# Editing an antibody Fv against a VapB-type antitoxin

The starting design is an antibody Fv that sits across helix and loop residues of a VapB-type antitoxin from Sulfolobaceae.

Target: MVKIKIVREWYEILRRIAQNRKISISEIIIEIMTKEEECLNLPFVSSTSFKEINVSINNKYSKAEIEDKIRYFLFCR

Starting design: VH: QVQLQQWGAGLLKPSETLSLTCAVYGGSISRGLWSWIRQPPGKGLEWIGEINHGGNALYNPSLKSRVTMSVDTSKNQFSLKVSSVTAADTAVYFCARSDRSTRGMAVWGKGTTVTVSS VL: QSVLTQPPSASGTPGQRVSISCSGSSSNIGSRTVWWYQQLPGTAPKLLIFNDKKRPSGVPDRFSGSKSGTSASLAISGLRSEDEADYYCAASDRYADAMVFGTGTKVTVL

In silico complex, binder last:
Amino acid sequence: MVKIKIVREWYEILRRIAQNRKISISEIIIEIMTKEEECLNLPFVSSTSFKEINVSINNKYSKAEIEDKIRYFLFCR
Amino acid sequence: QVQLQQWGAGLLKPSETLSLTCAVYGGSISRGLWSWIRQPPGKGLEWIGEINHGGNALYNPSLKSRVTMSVDTSKNQFSLKVSSVTAADTAVYFCARSDRSTRGMAVWGKGTTVTVSS
Amino acid sequence: QSVLTQPPSASGTPGQRVSISCSGSSSNIGSRTVWWYQQLPGTAPKLLIFNDKKRPSGVPDRFSGSKSGTSASLAISGLRSEDEADYYCAASDRYADAMVFGTGTKVTVL
């Protein structure tokens, strides 16, 4: 288990995607880190508001790597 | 192995618009993130912006009001325009590609020298 | 703070280890991954390090990256004359919509 902070707006987007795929928030993050998926090209959003979650992911990934990959998946940048 | 070739007018007068184009060979523009970077003579690197294949761009805030990037997927090219140039825009301009794995600019063009004279 | 500060220069003799610091903030280096670029004289930059410490294929293992808090470091072990170049760190900002290069460090091999 790795505890990560996610920008709240990014978390809400990921939660909806996970719901549509019938998987957990932890599972969508694992897919982002391990699968070669087409990024979503969404309009960039950010804030200082965060959601903390626990993710069952391999500890070889730093929190910074996870944040960077989530950003890329959502915004293609 | 992706290669980039870039071109554009190298000598401009103040107030003109800089226009540069970068062509992508050995890969598709739909696979990557496409950037422009500049380097004034004897100075460091300055990131100008990046654009994805869908045409969504992200710009350096200090340049945002004067910069437009675009993608032409049918030509496998991306472009930079900088309006209202001054001597401060004199630099070598590079195009670059970022891939998904490194997310860093792993492939660079050779550079285009742009001089803004009076 | 959107500026990544590097020392303007560093030097060493062949075989020595040279380290270059990159100082940022909690919103960039402290929360995002760091890249390092090498720029040989008269050439385009080359990606040297990504994800704080990983090397792309073809980059020798004498180049290593590290990060602690809001500061990153590039180390060159076994310094060679061909390492004489400018080195730039880079990172994006968690809150701003921008990539930033560091101020650059000229490495001289004595």

Numbering is sequential along each chain, and binder residues are marked VH or VL. VL lies along the acidic stretch carrying target E65, E67 and D68, while VH reaches target N41, Y72, C76 and R77. All structures and binding outcomes here are computational estimates, and none has been measured.

Each round edits the parent, meaning the best design so far.

## Round 1

Q: VL D97 rests against target F44 and forms a salt bridge with target R71. Does D to K at position 97 improve binding?

A: No, predicted binding is worse, and the parent stays. The lysine cannot be placed reliably. Reversing the charge probably turns attraction to target R71 into repulsion.

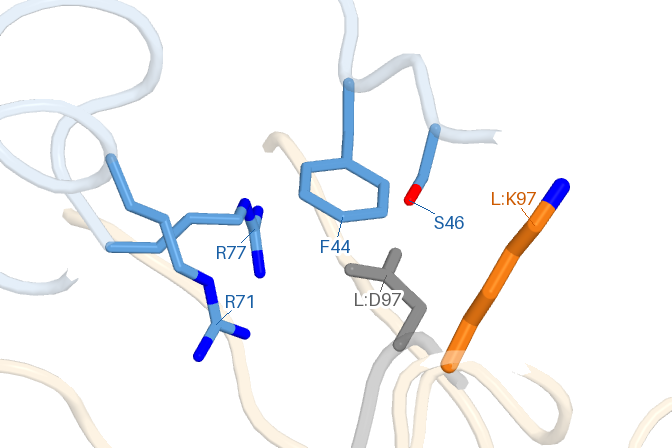
VL D to K at position 97, with the old side chain gray, the new one orange, and target F44, S46, R71 and R77 blue. These views use one predicted model apiece and draw its polar contacts as dashes; the description keeps to bonds found in a majority of the models.

## Round 2

Q: VH S101 makes no lasting contact with the target. Would S to R at position 101 tighten or loosen the grip?

A: Likely neither, by the prediction, so the parent stays. The arginine also finds no steady partner, which may be why it matters little.

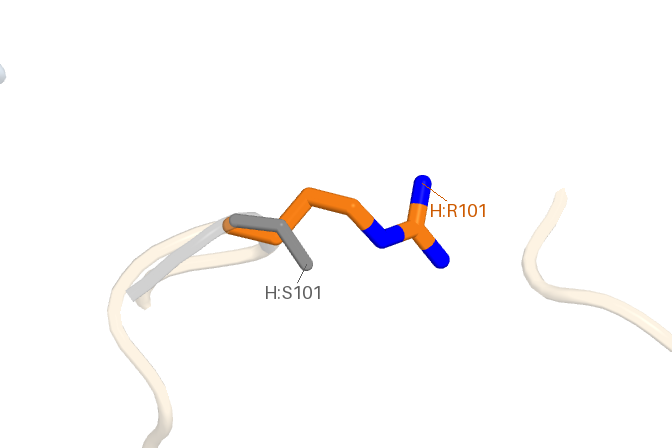
VH S to R at position 101, with no target residue near enough to draw.

## Round 3

Q: VL A96 has no stable contact with the target. Is A to T at position 96 cause for concern?

A: No, predicted binding improves greatly, and this variant becomes the parent. The threonine only grazes target S46, but contacts change elsewhere. VH L33 moves from target R77 to C76, VH E50 meets target F44, and VH N52 shifts its packing to target N41, which loses its hydrogen bond to VH N56. The branched side chain may adjust how the Fv sits, though its own contact does not explain so large a gain.

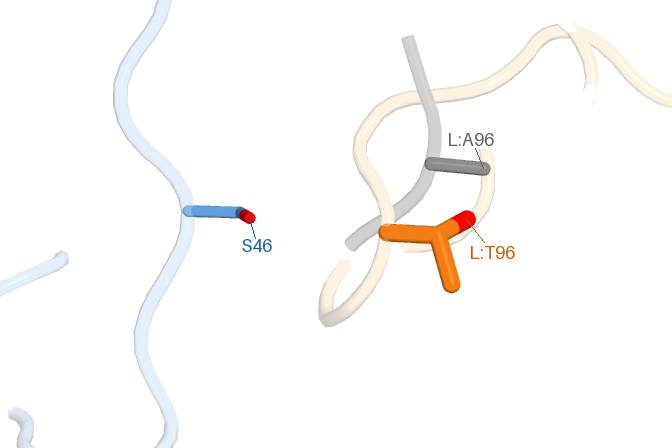
VL A to T at position 96, beside target S46.

## Round 4

Q: VL S92 brushes target D68. Is binding enhanced by S to R at position 92?

A: Yes, predicted binding is enhanced, and the edit is kept. The arginine lies against target R71, and VH N56 gains contact with target F44. Added packing and the acidic surroundings may outweigh the cost of bringing two positive charges together.

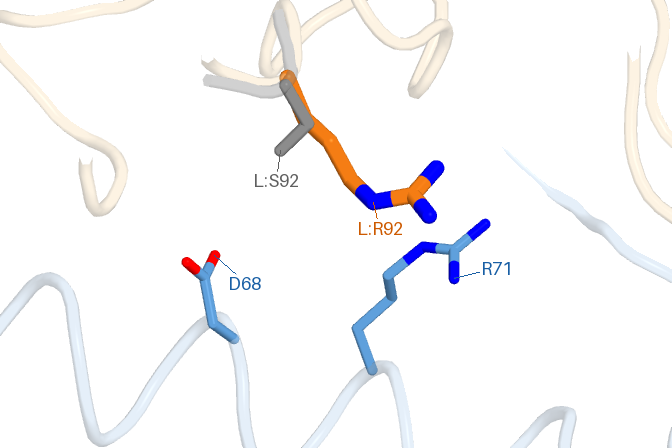
VL S to R at position 92, with target D68 and R71.

## Round 5

Q: VL N51 touches target E65 and hydrogen-bonds to it. Is N to F at position 51 predicted to strengthen binding?

A: No, it appears to weaken it, and the parent stays. The ring contacts target E65 and K69 but offers no hydrogen bond. A bulky nonpolar group may fit this charged spot poorly as the parent now sits.

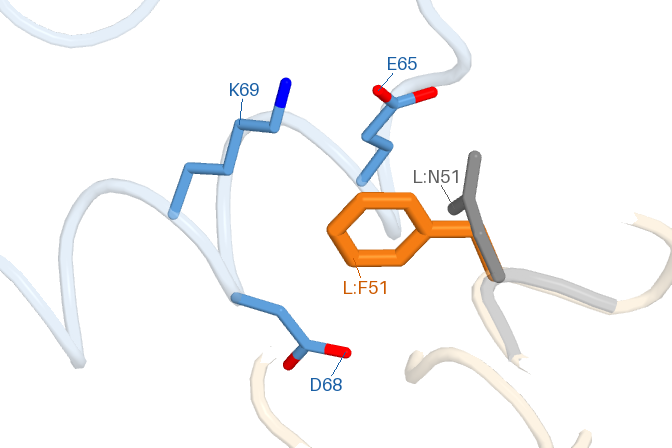
VL N to F at position 51, with target E65, D68 and K69.

## Round 6

Q: VL R94 leans on target F50 and forms a salt bridge with target E67. After R to G at position 94, does binding go down?

A: Yes, predicted binding falls sharply, so the edit is dropped. Glycine loses both contacts and merely skims target S46. VL R32 also loses its salt bridge to target E67. Lost packing and charge pairing probably account for the fall, perhaps along with a floppier loop.

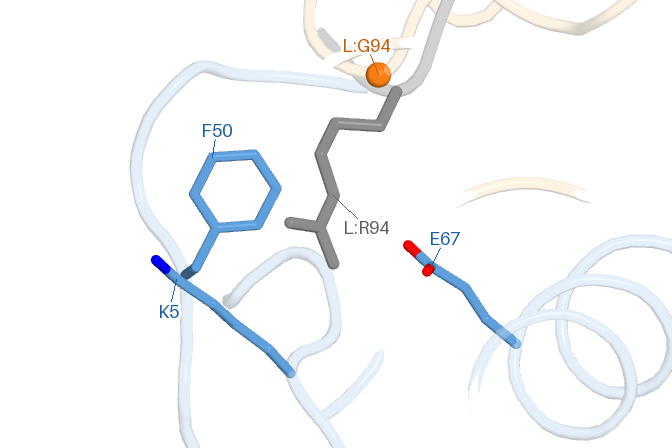
VL R to G at position 94, with target K5, F50 and E67.

## Round 7

Q: VL N51 still hydrogen-bonds to target E65. Does N to D at position 51 improve binding?

A: No, predicted binding stays about the same, and the parent stands. Aspartate remains against target E65, with like charges replacing the hydrogen bond. That bond therefore seems dispensable, which points to size or shape as the difficulty in round 5.

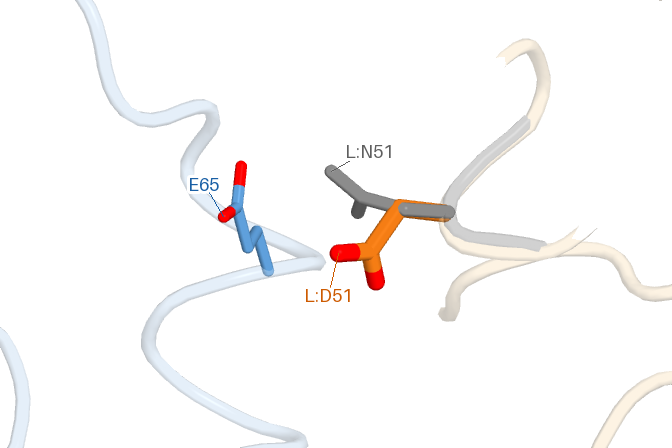
VL N to D at position 51, beside target E65.

## Round 8

Q: This round combines VH N to T at position 56, VH S to R at position 101, VL T to A at position 33 and VL N to F at position 51. VH N56 lies against target L42, P43 and F44, while VH S101 has no steady partner. VL T33 contacts target A64, E65 and D68, hydrogen-bonding to the last, and VL N51 bonds to target E65. Would these edits tighten or loosen the grip?

A: They are predicted to tighten it, and all four enter the parent. The Fv shifts, leaving VH T56 just grazing target N41 and VL A33 just grazing target A64. VH R101 makes a backbone hydrogen bond to target K69, and VL F51 covers target E65, D68 and K69.

Elsewhere, VH R31 gains a salt bridge to target E38, VH N52 bonds to the backbone of target C76, and VH L33 returns to target R77. VH E50 lets go of target F44 and R71. The new seating may accommodate the phenylalanine that was unfavorable alone, but no single edit can take the credit.

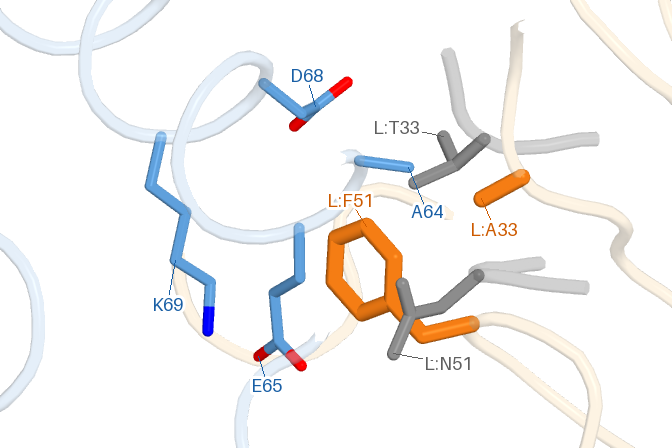
VL T to A at position 33 and N to F at position 51, with target A64, E65, D68 and K69.

## Round 9

Q: VH takes R to K at position 31, R to F at position 100 and R to D at position 101, while VL takes F to Y at position 51. VH R31 pairs with target E38. VH R100 bonds to the backbone of target I32 and K35 and touches target E36 and Y72. VH R101 bonds to target K69, and VL F51 covers target E65, D68 and K69. Are these edits cause for concern?

A: No, they seem to leave predicted binding alone, and the parent stays. VH K31 loses the salt bridge, but VH H53 picks up target E38. VH F100 trades hydrogen bonds for packing against target M33, E36, K69 and Y72. VH D101 keeps the backbone bond, and VL Y51 adds a hydrogen bond to target D68. Gains and losses may cancel.

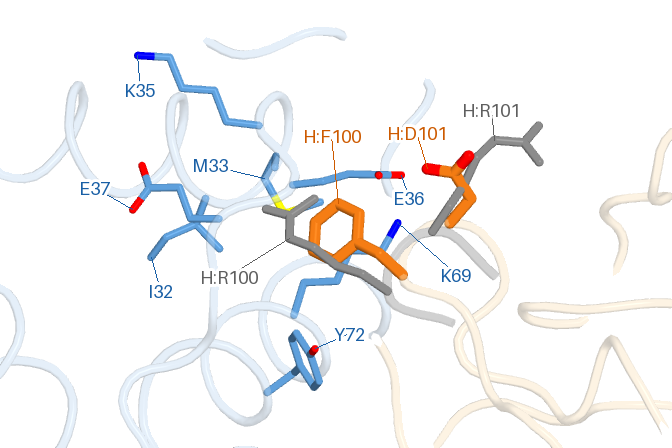
VH R to F at position 100 and R to D at position 101, with target I32, M33, K35, E36, K69 and Y72.

## Round 10

Q: VL A33 lightly touches target A64. Is binding enhanced by A to R at position 33?

A: No, predicted binding is greatly diminished, and alanine stays. The arginine has no reliable modelled position, so contacts offer no explanation. It may simply be too long to fit, despite the acidic residues nearby.

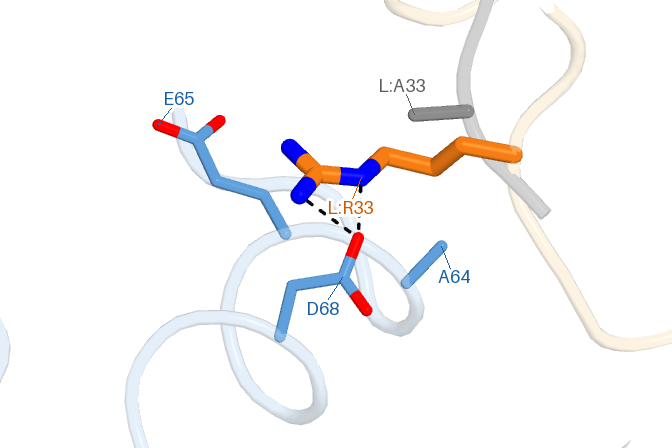
VL A to R at position 33, with target A64, E65 and D68.

## Round 11

Q: VL R32 sits near target R71, another positive charge. Is R to I at position 32 predicted to strengthen binding?

A: No, it appears to weaken it, and the parent stands. Isoleucine only brushes target A64, while VH R103 and VL R92 now lie close to target R71. The original arginine may offer a broader attraction to target E67 and D68, its partners in the starting design.

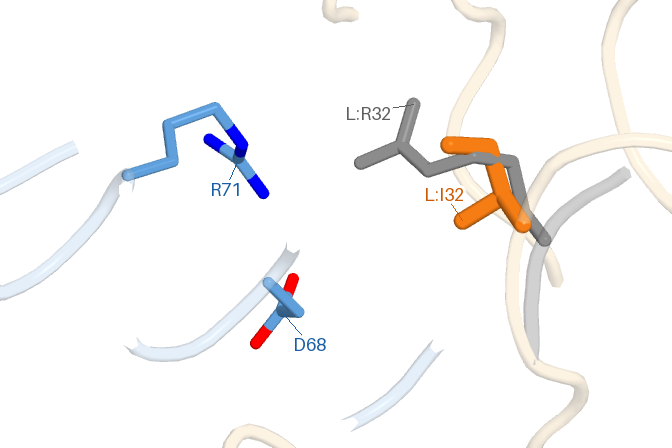
VL R to I at position 32, with target D68 and R71.

## Round 12

Q: VH R103 lies against target D68, K69 and Y72, forming a salt bridge with the first and a hydrogen bond to the backbone of target R77. After R to Y at position 103, does binding go down?

A: Yes, predicted binding goes down, so arginine stays. Tyrosine still meets target K69 and Y72 but loses both polar links. The Fv shifts, and VH R31 parts from target E38. The arginine probably helps hold the parent's orientation.

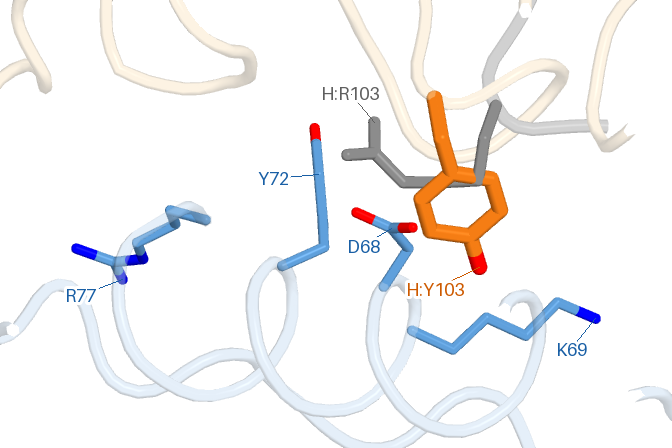
VH R to Y at position 103, with target D68, K69, Y72 and R77.

## Round 13

Q: VH R31 forms a salt bridge with target E38. Does R to K at position 31, on its own, improve binding?

A: No, predicted binding stays about the same, and the parent remains. Lysine holds no steady contact, suggesting that this salt bridge contributes little.

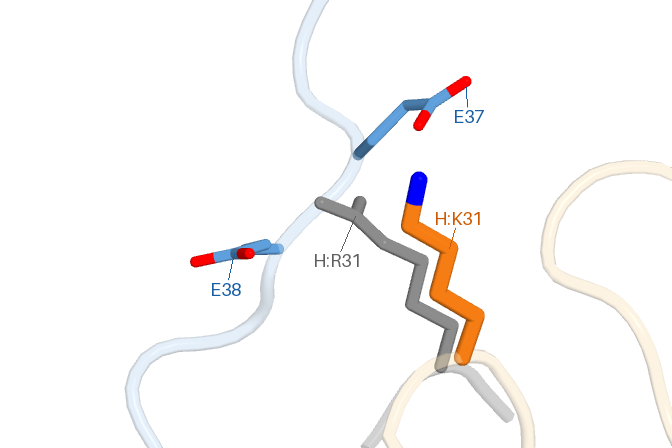
VH R to K at position 31, with target E37 and E38.

## Round 14

Q: VL F51 rests on target E65, D68 and K69. Would F to Y at position 51 alone tighten or loosen the grip?

A: Likely neither, as modelled, so phenylalanine stays. Tyrosine keeps the packing and hydrogen-bonds to target D68, which gains a salt bridge with VL R32 but loses packing with VH R103. The exchange seems roughly even.

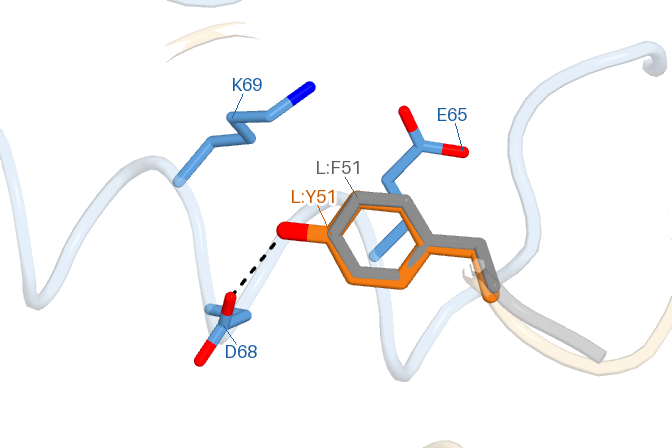
VL F to Y at position 51, with target E65, D68 and K69.

## Round 15

Q: VL R32 remains near target R71. Is R to D at position 32 cause for concern?

A: Yes, binding is predicted to worsen, and the edit is dropped. Aspartate lands near the similarly charged target D68, and VH R103 and VL R92 again approach target R71. With round 11, this suggests that the position favors positive charge.

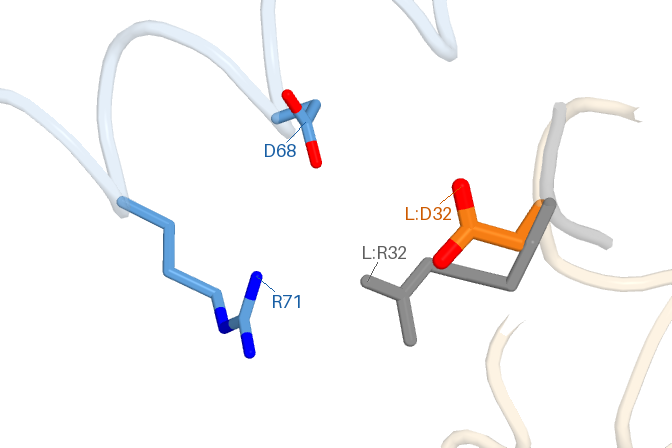
VL R to D at position 32, with target D68 and R71.

## What this target wants

The best design is the one from round 8, predicted to bind far better than the start through a confidently modelled interface. It carries the new residues VH T56 and R101, and VL A33, F51, R92 and T96.

Final design: VH: QVQLQQWGAGLLKPSETLSLTCAVYGGSISRGLWSWIRQPPGKGLEWIGEINHGGTALYNPSLKSRVTMSVDTSKNQFSLKVSSVTAADTAVYFCARSDRRTRGMAVWGKGTTVTVSS VL: QSVLTQPPSASGTPGQRVSISCSGSSSNIGSRAVWWYQQLPGTAPKLLIFFDKKRPSGVPDRFSGSKSGTSASLAISGLRSEDEADYYCAARDRYTDAMVFGTGTKVTVL

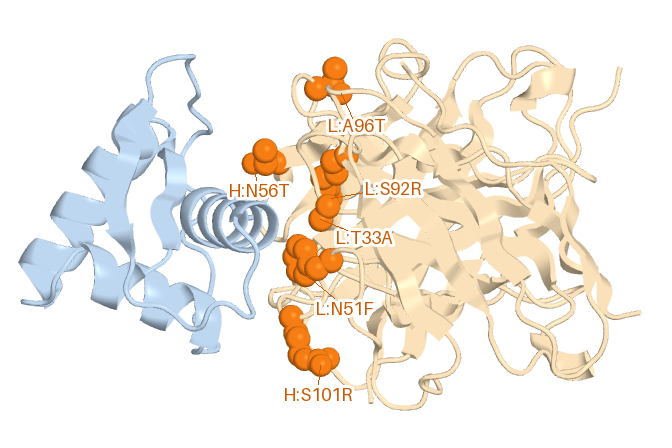
The final complex, with the target pale blue, the binder pale orange, and side chains that differ from the start as orange spheres.

The predictions favor arginines around the target's acidic stretch, at VH 103 and VL 32 and 92, together with an aspartate at VL 97 to meet target R71 and R77. They also favor arginine at VL 94, although it is tested only before the Fv shifts and is not among the final design's main contacts.

Threonine is preferred to alanine at VL 96, and VL 33 appears to need a small side chain. An aromatic ring at VL 51 suits target E65, D68 and K69 in the company of the other round 8 edits, but not alone. VH 31 and 101 appear tolerant, as may VH 100, which changes only in combination.

The changes to avoid, by these predictions, are charge reversal at VL 32 or 97, isoleucine at VL 32, glycine at VL 94, arginine at VL 33 and tyrosine at VH 103.